Researcher: The target is the type III secretion chaperone SycN from Ramlibacter rhizophilus.

Target sequence: MVGEEWLRRLGAELGGAALVPNAEGLCALTFEGVAITLNLHPHAGALTLRSVVGGLPEEGFEALALQLLAASLGPQGLAMDARGVVYLTRHLSGAASRQHPWHEVFTRFARQAAAWQRRLPQPWEH

Starting minibinder: SYEELIKELEEIIKENQPDNPFASAILKFFIRRIEKKLERIEKRLEEKSKSKSEEEEEKEELEEKLEYLKRFLEILKKALEIEEAEQ

Co-folded model of the target and the binder:
Amino acid sequence: MVGEEWLRRLGAELGGAALVPNAEGLCALTFEGVAITLNLHPHAGALTLRSVVGGLPEEGFEALALQLLAASLGPQGLAMDARGVVYLTRHLSGAASRQHPWHEVFTRFARQAAAWQRRLPQPWEH
Amino acid sequence: SYEELIKELEEIIKENQPDNPFASAILKFFIRRIEKKLERIEKRLEEKSKSKSEEEEEKEELEEKLEYLKRFLEILKKALEIEEAEQ
């Protein structure tokens, strides 16, 4: 019950999209032009956002590695898999909200993801 | 410059939050990637030595990059040793 109400409220705050998670609790949406995968935890009122932002560069890796390392070790939520696919992730807890808590969080996340997408190569597009 | 990048790396490691449970895995990931890059650069330098390349500037650039990456790797390995000792 709490989980269903939470999902409806989240969807309404994101512009009325129906959020229908699959069997693993995952769903996807596009927010401000950025594809975002959601892992939903309705019992806790929490969610994890994930967006593919690119691959590791072949050129300029030395300098960009510092920015990637800082983002991975710090609170920015950058992660990489064994294939060199780079993700932006954010874990968000549910809380009593003030004006625009989820919409602002998604807006900031999408803009941060887009910024990384512009800096990193997109090897699947070439 | 590479000297500025090394200073920045040292600051990043020094300011790393001590409660990051993934720090060891992140350091190992970067160490592996840098080691692969070093192997490629060392191979290119060996090839240029054998061919008597006239592009001395390119060789110097590769040697500078090699020195930078070796220092980068040394710093990461020391940081990893510290992280693993704390666990």

Modeller: All structures and effects on binding here are computed, not measured, and may be mistaken.

Researcher: The binder's F29, in helix 2, rests against the target's L56 and M80. What does F29Y do?

Modeller: It is expected to make little difference, so the starting design remains the running best. Tyrosine touches the same residues, and its hydroxyl apparently offers this nonpolar patch nothing extra.

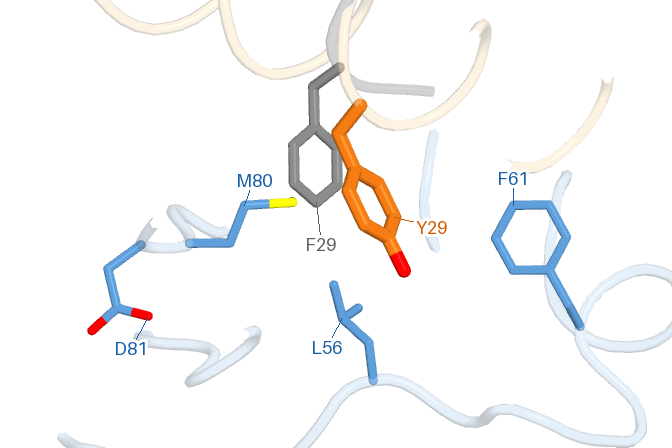
F29Y near the target's L56 and M80, with the old side chain gray, the new one orange and target residues blue. In every panel, a dashed line is a polar contact in that particular model; the text goes by what most predictions agree on, which may be fewer bonds.

Researcher: What about I12E? This helix 1 isoleucine lies against the target's L66 and A70.

Modeller: That replacement is expected to hurt, and the binder can no longer be placed reliably. Burying a carboxylate against nonpolar side chains probably costs too much lost hydration.

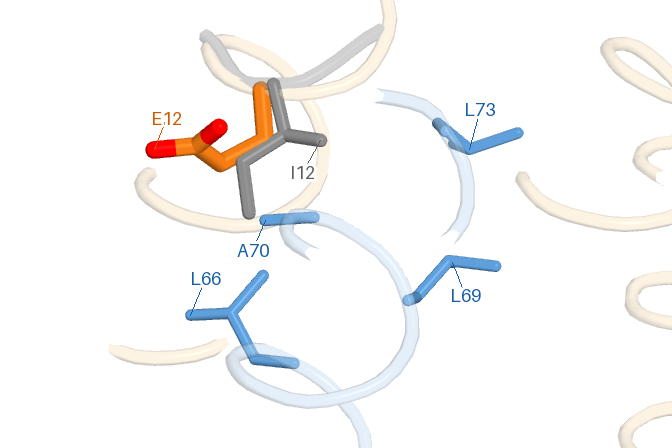
I12E beside the target's L66, L69 and A70.

Researcher: And F29L, at the position facing the target's L56 and M80?

Modeller: It outperforms the start in silico and becomes the running best. Leucine keeps both partners, while the binder's I12 reaches the target's L69 and its Q17 forms a backbone hydrogen bond with the target's L73. Some other hydrogen bonds disappear. A side chain smaller than either aromatic ring may let the helices settle better.

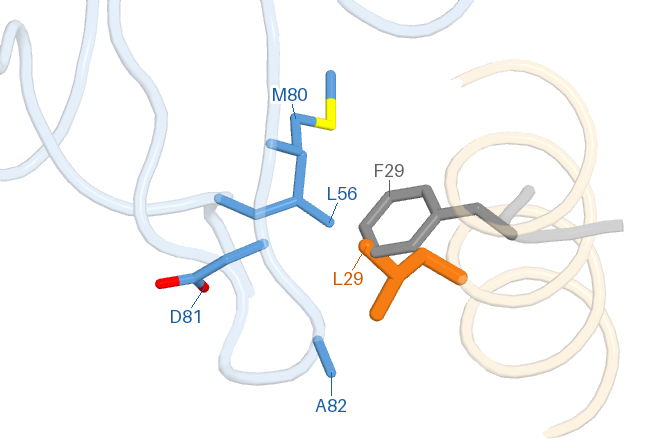
F29L with the target's L56 and M80.

Researcher: The neighboring F30 contacts the target's F61, A65, L68, L69 and M80. How does F30G fare?

Modeller: It is expected to be a weaker binder, and no dependable pose emerges. Glycine likely leaves this hydrophobic patch uncovered and also makes helix 2 less stable.

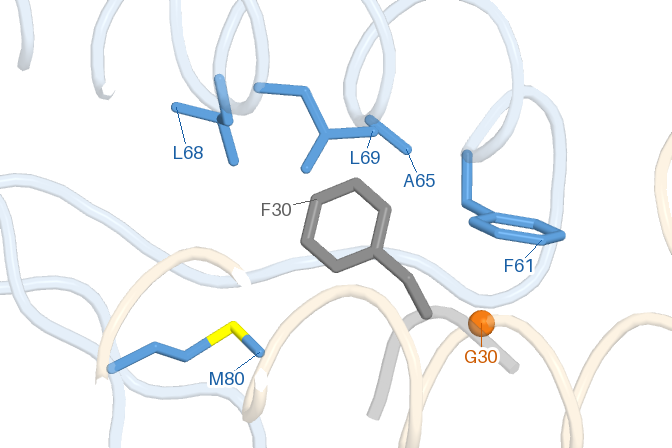
F30G facing the target's F61, A65, L68, L69 and M80.

Researcher: In a binder loop, N20 hydrogen-bonds to the backbone of the target's S72. What happens with N20L?

Modeller: The variant underperforms badly in silico, and its placement is uncertain. Leucine is similar in size, but its side chain cannot hydrogen-bond, which may matter both for that contact and for the loop's shape.

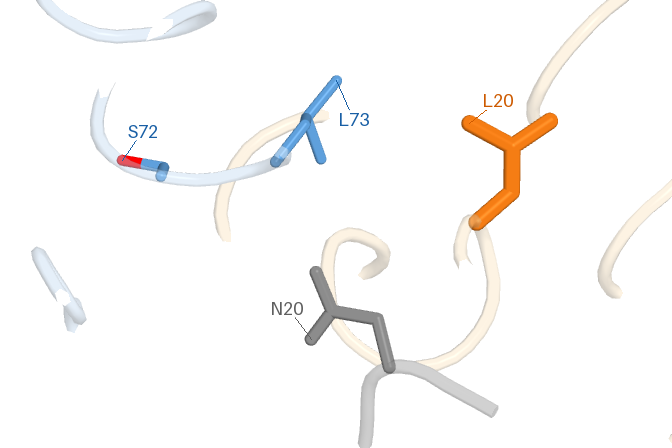
N20L, overlaid on the earlier pose, near the target's S72 and L73.

Researcher: How about N20D, at that same link to the target's S72?

Modeller: This is expected to hurt. Aspartate makes no lasting target contact, and the binder's Q17 loses the target's L73 and G74. New salt bridges from the binder's R33 and R40 to the target's E58 do not compensate. Aspartate has asparagine's shape but cannot donate a hydrogen bond to a backbone carbonyl, a plausible cause.

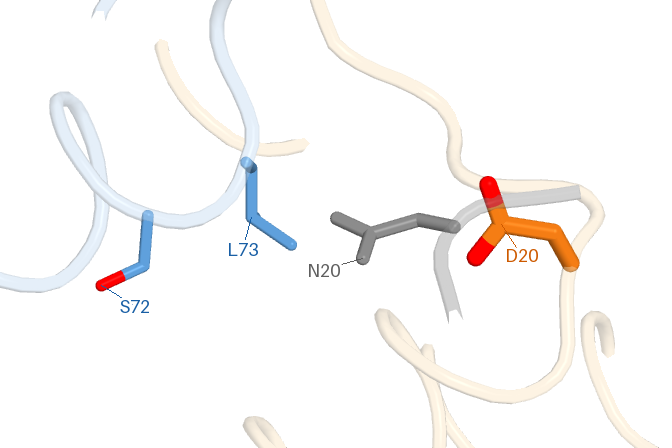
N20D beside the target's S72 and L73.

Researcher: L5 in helix 1 touches the target's L66. What comes of L5F?

Modeller: It performs about as well in silico, so the running best stands. Phenylalanine still meets the target's L66, while the binder's F72 loses that contact. The ring seems to fit without adding anything overall.

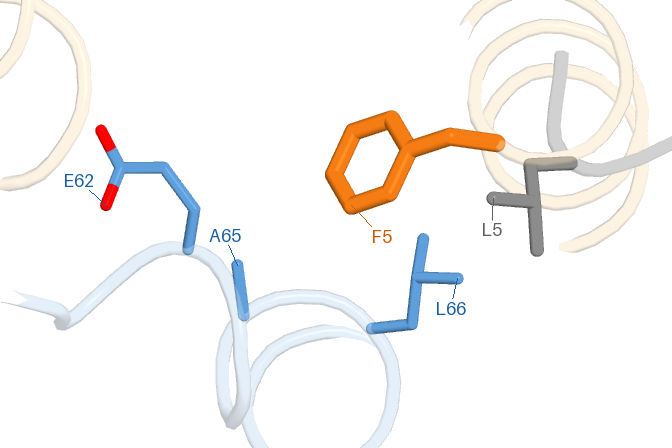
L5F near the target's E62, A65 and L66.

Researcher: I12 now sits against the target's L66, L69 and A70. What does I12M do?

Modeller: A weaker binder is expected, with no trustworthy pose. Methionine is nonpolar, so charge cannot explain both results here. The site probably prefers isoleucine's compact, branched shape to a longer, flexible chain.

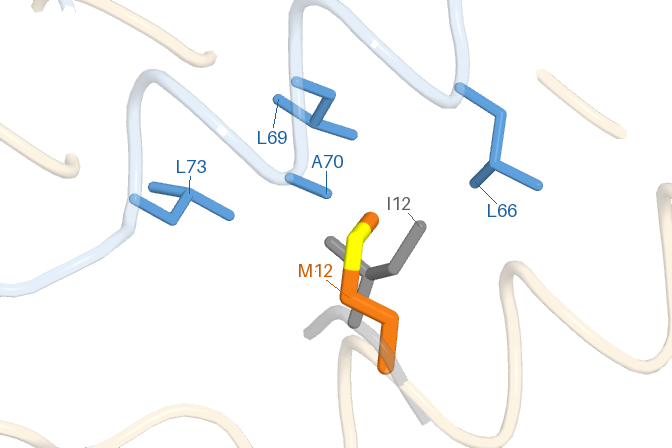
I12M with the target's L66, L69 and A70.

Researcher: In helix 2, I26 contacts the target's S72 and L73. What about I26L?

Modeller: It is expected to be a stronger binder, and the running best now carries F29L+I26L. The pose shifts, putting L26 against the target's A65, L68, L69 and M80, where the binder's F30 sat before. The binder's Y2 and L5 gain the target's E62, while its N16 and Q17 leave the target's L73. Leucine branches farther from the backbone, which may suit this hydrophobic patch, and it generally favors helices.

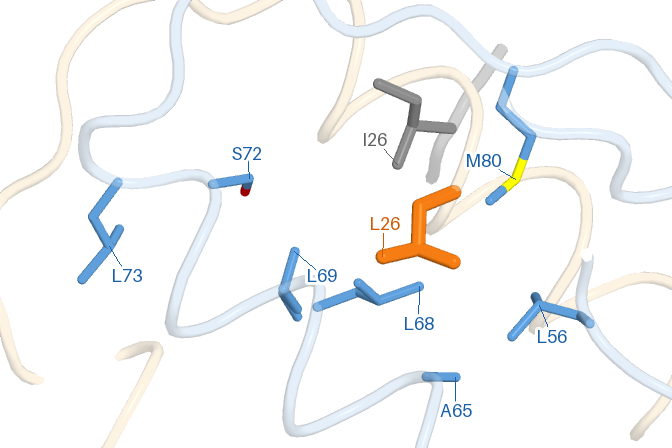
I26L among the target's A65, L68, L69, S72, L73 and M80.

Researcher: Q87, at the binder's C-terminus, has no stable contact with the target. How does Q87M do?

Modeller: It underperforms in silico. Methionine finds no partner either. The binder's Y2 loses its packing against the target's E62, but the contacts do not show why.

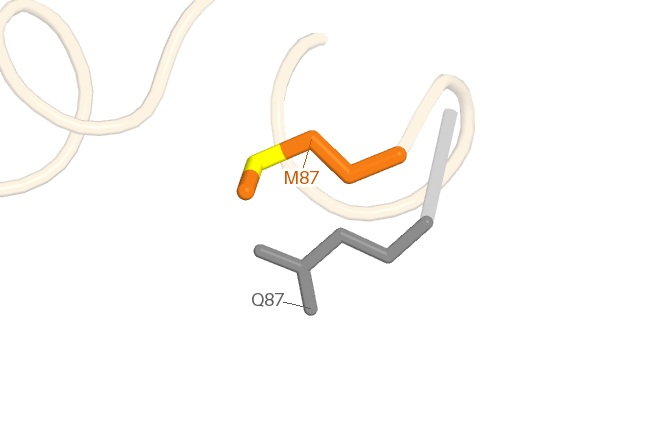
Q87M, with no target residue close enough to draw.

Researcher: The binder's F72, in helix 3, makes no lasting target contact in this pose. What about F72W?

Modeller: That is expected to hurt a great deal. Tryptophan reaches the target's E62 and L66, but the binder's Y2 and L5 both lose that glutamate. The larger ring may crowd helix 1 aside.

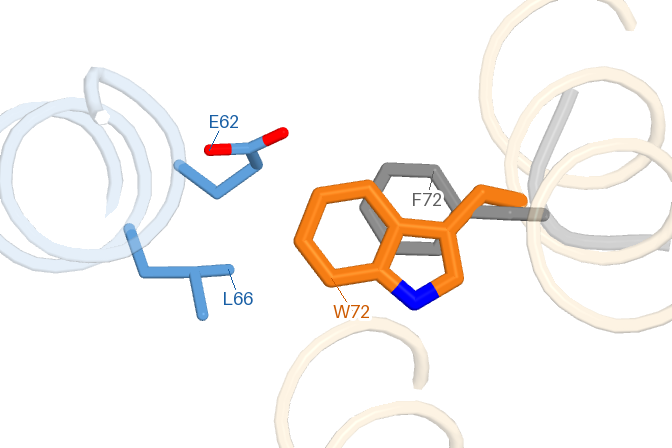
F72W near the target's E62 and L66.

Researcher: The binder's N20 now only grazes the target's S72 and L73. What does N20H do?

Modeller: It is expected to be a much weaker binder, and its position on the target is unresolved. Histidine can donate a hydrogen bond, so size and geometry probably matter in this loop too.

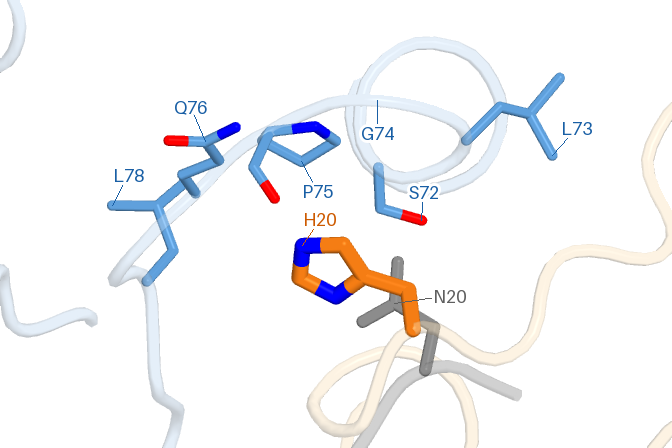
N20H, overlaid on the earlier pose, near the target's S72, L73 and P75.

Researcher: L27 in helix 2 leans on the target's L69. How does L27F fare?

Modeller: In silico it underperforms by a wide margin. Phenylalanine keeps that contact and the binder's L29 gains the target's M80, but the binder's Y2 and L5 come away from the target's E62. The extra bulk may disturb how the helices sit together.

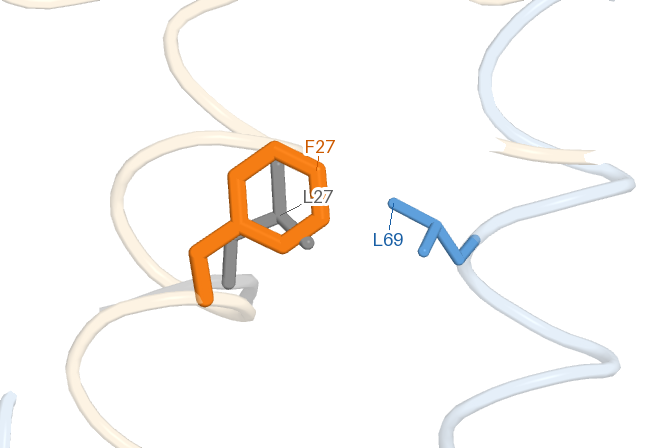
L27F beside the target's L69.

Researcher: And N20Q, where the asparagine brushes the target's S72 and L73?

Modeller: The replacement is expected to hurt. Glutamine holds no steady contact, and the binder's Y2 loses the target's E62. With leucine, aspartate and histidine also unfavorable, the loop seems to need a neutral amide at asparagine's exact reach.

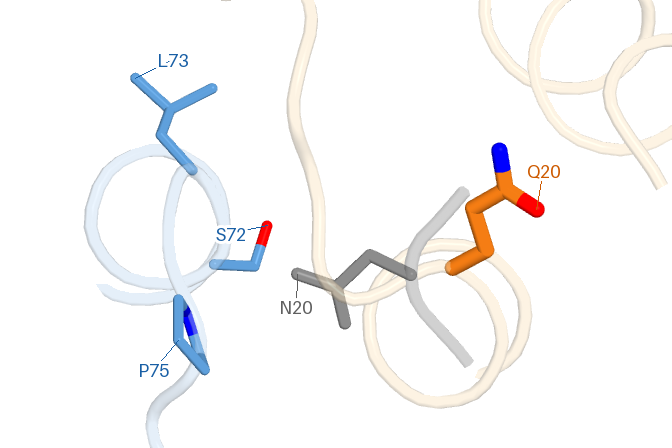
N20Q near the target's S72, L73 and P75.

Researcher: E8 in helix 1 lies against the target's L66. What happens with E8R?

Modeller: A far weaker binder is expected, with no reliable docking arrangement. One nonpolar contact does not explain that. Reversing the charge might upset interactions within the binder itself.

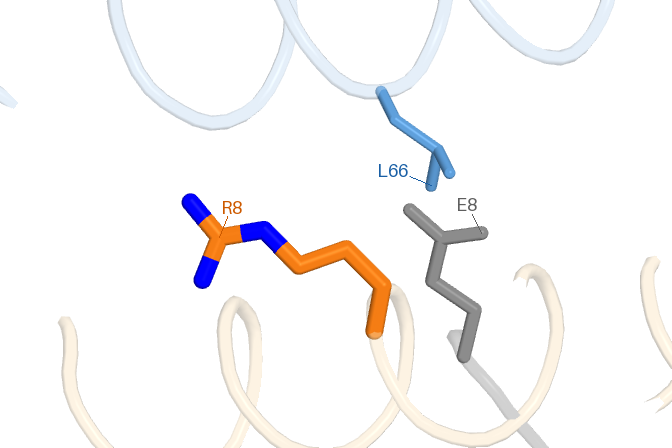
E8R next to the target's L66.

Researcher: R32 in helix 2 has no consistent target partner. What about R32Y?

Modeller: It underperforms in silico. Tyrosine has no partner either. The binder's I34 gains the target's F61 and its Y2 loses packing with the target's E62, which leaves the cause unclear.

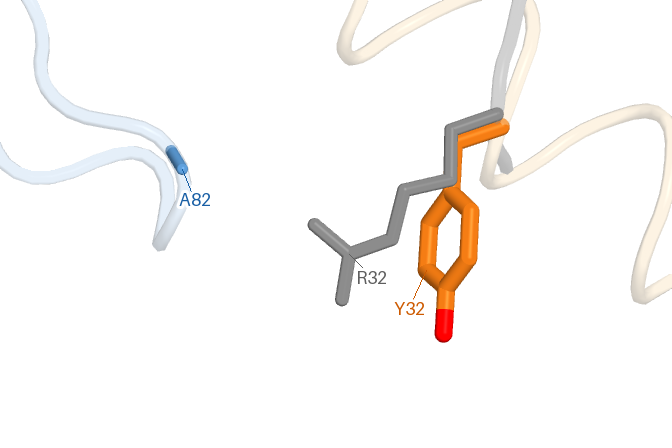
R32Y near the target's A82.

Researcher: The loop residue N16 makes no stable target contact in this pose. What does N16I do?

Modeller: It is expected to help, and joins F29L+I26L in the running best. Isoleucine lightly touches the target's L69 and L73. A nonpolar side chain may suit these leucines better than an amide, though such faint contact makes the explanation tentative.

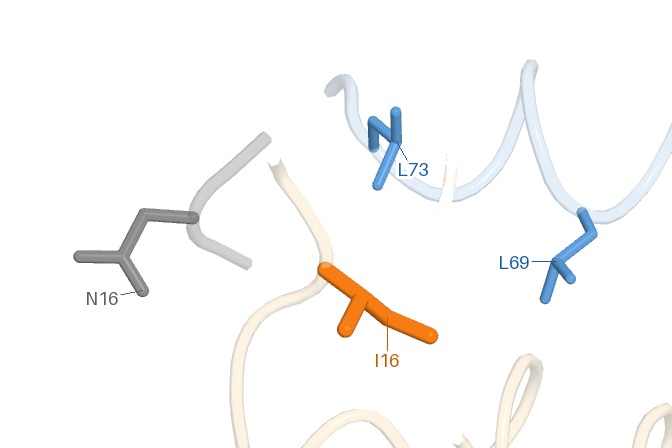
N16I near the target's L69 and L73, with the old binder overlaid on the new pose.

Researcher: The binder's L5 contacts the target's E62 and L66. How about L5I?

Modeller: This variant is expected to be a much weaker binder. Isoleucine only skims the target's L66, the binder's E8 loses that leucine, and its Y2 loses the target's E62. Since phenylalanine was tolerated in the earlier pose, the likely problem is branching next to the backbone, which alters reach and helix packing.

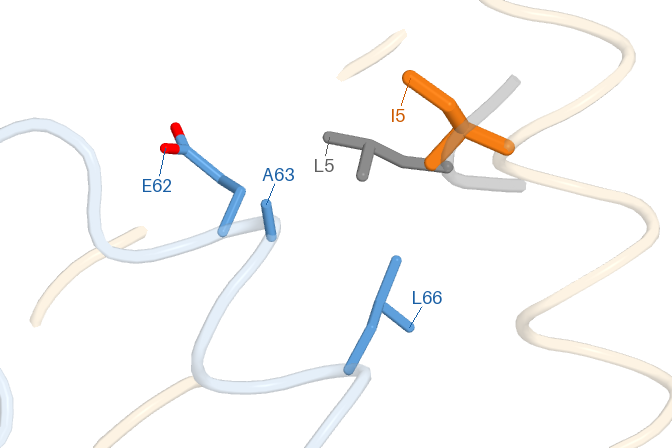
L5I with the target's E62, A63 and L66.

Researcher: The binder's F30 now touches the target's F61, E62, A65 and L66. What comes of F30L?

Modeller: Little change is expected, and the running best keeps phenylalanine. Leucine retains the target's F61 and A65, and the binder's K37 gains that F61. Unlike glycine in the earlier pose, leucine apparently supplies enough nonpolar bulk. The binder's Y2 and L5 lose the target's E62 here too, so that loss alone cannot account for the setbacks in other variants.

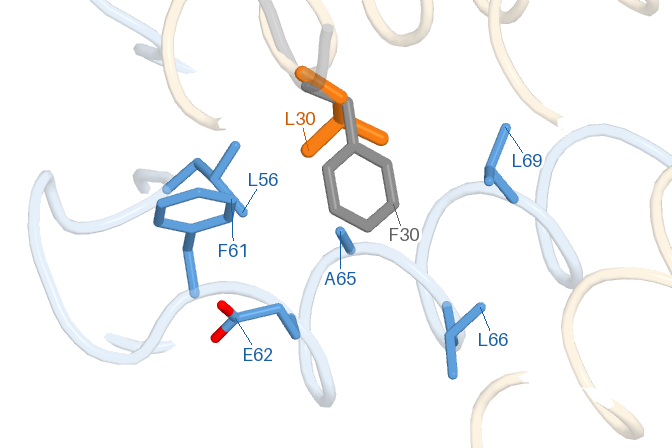
F30L facing the target's F61, E62, A65 and L66.

Researcher: Which design is best overall?

Modeller: The one carrying N16I+I26L+F29L. It far outperforms the start in silico, and its interface is predicted with confidence.

Final sequence: SYEELIKELEEIIKEIQPDNPFASALLKLFIRRIEKKLERIEKRLEEKSKSKSEEEEEKEELEEKLEYLKRFLEILKKALEIEEAEQ

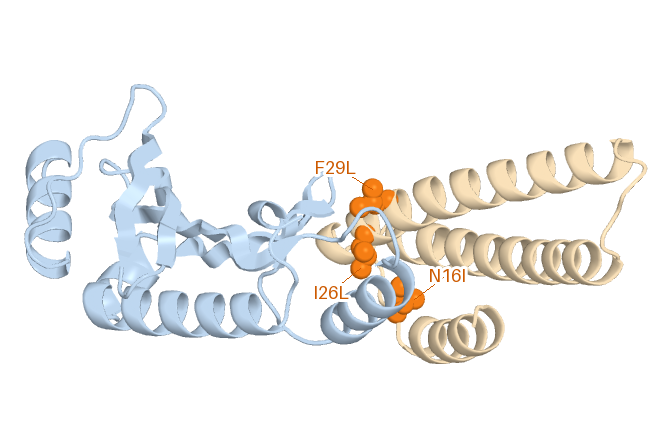
The final complex, with the target pale blue, the binder pale orange and side chains that differ from the start as orange spheres.

Researcher: What does this target want from a binder?

Modeller: The predictions favor closely fitted nonpolar side chains over the target's helical surface from F61 to L73 and the adjacent M80. On the binder's helix 1, that means leucine or possibly phenylalanine at 5, L9 against the target's L66, and isoleucine at 12, with another isoleucine in the loop at 16. On helix 2, F22 covers the target's L68, S72 and the strand from L78 to M80, though it was never varied. Leucine is preferred at 26, 27 and 29, and either phenylalanine or leucine serves at 30.

Polar contacts border this core. The binder's N20 hydrogen-bonds to the backbone of the target's S72, and no tested alternative matches it. The binder's Y2 hydrogen-bonds to the target's E62, while its R33 and K37 form salt bridges with the target's E58 and E62, respectively.

In the binder, the predictions argue against charge or a long flexible chain at 12, glycine at 30, isoleucine at 5, arginine at 8, and larger side chains at 27 or 72. Tyrosine at 32 and methionine at 87 are also disfavored, so even positions with little target contact are not necessarily free to change.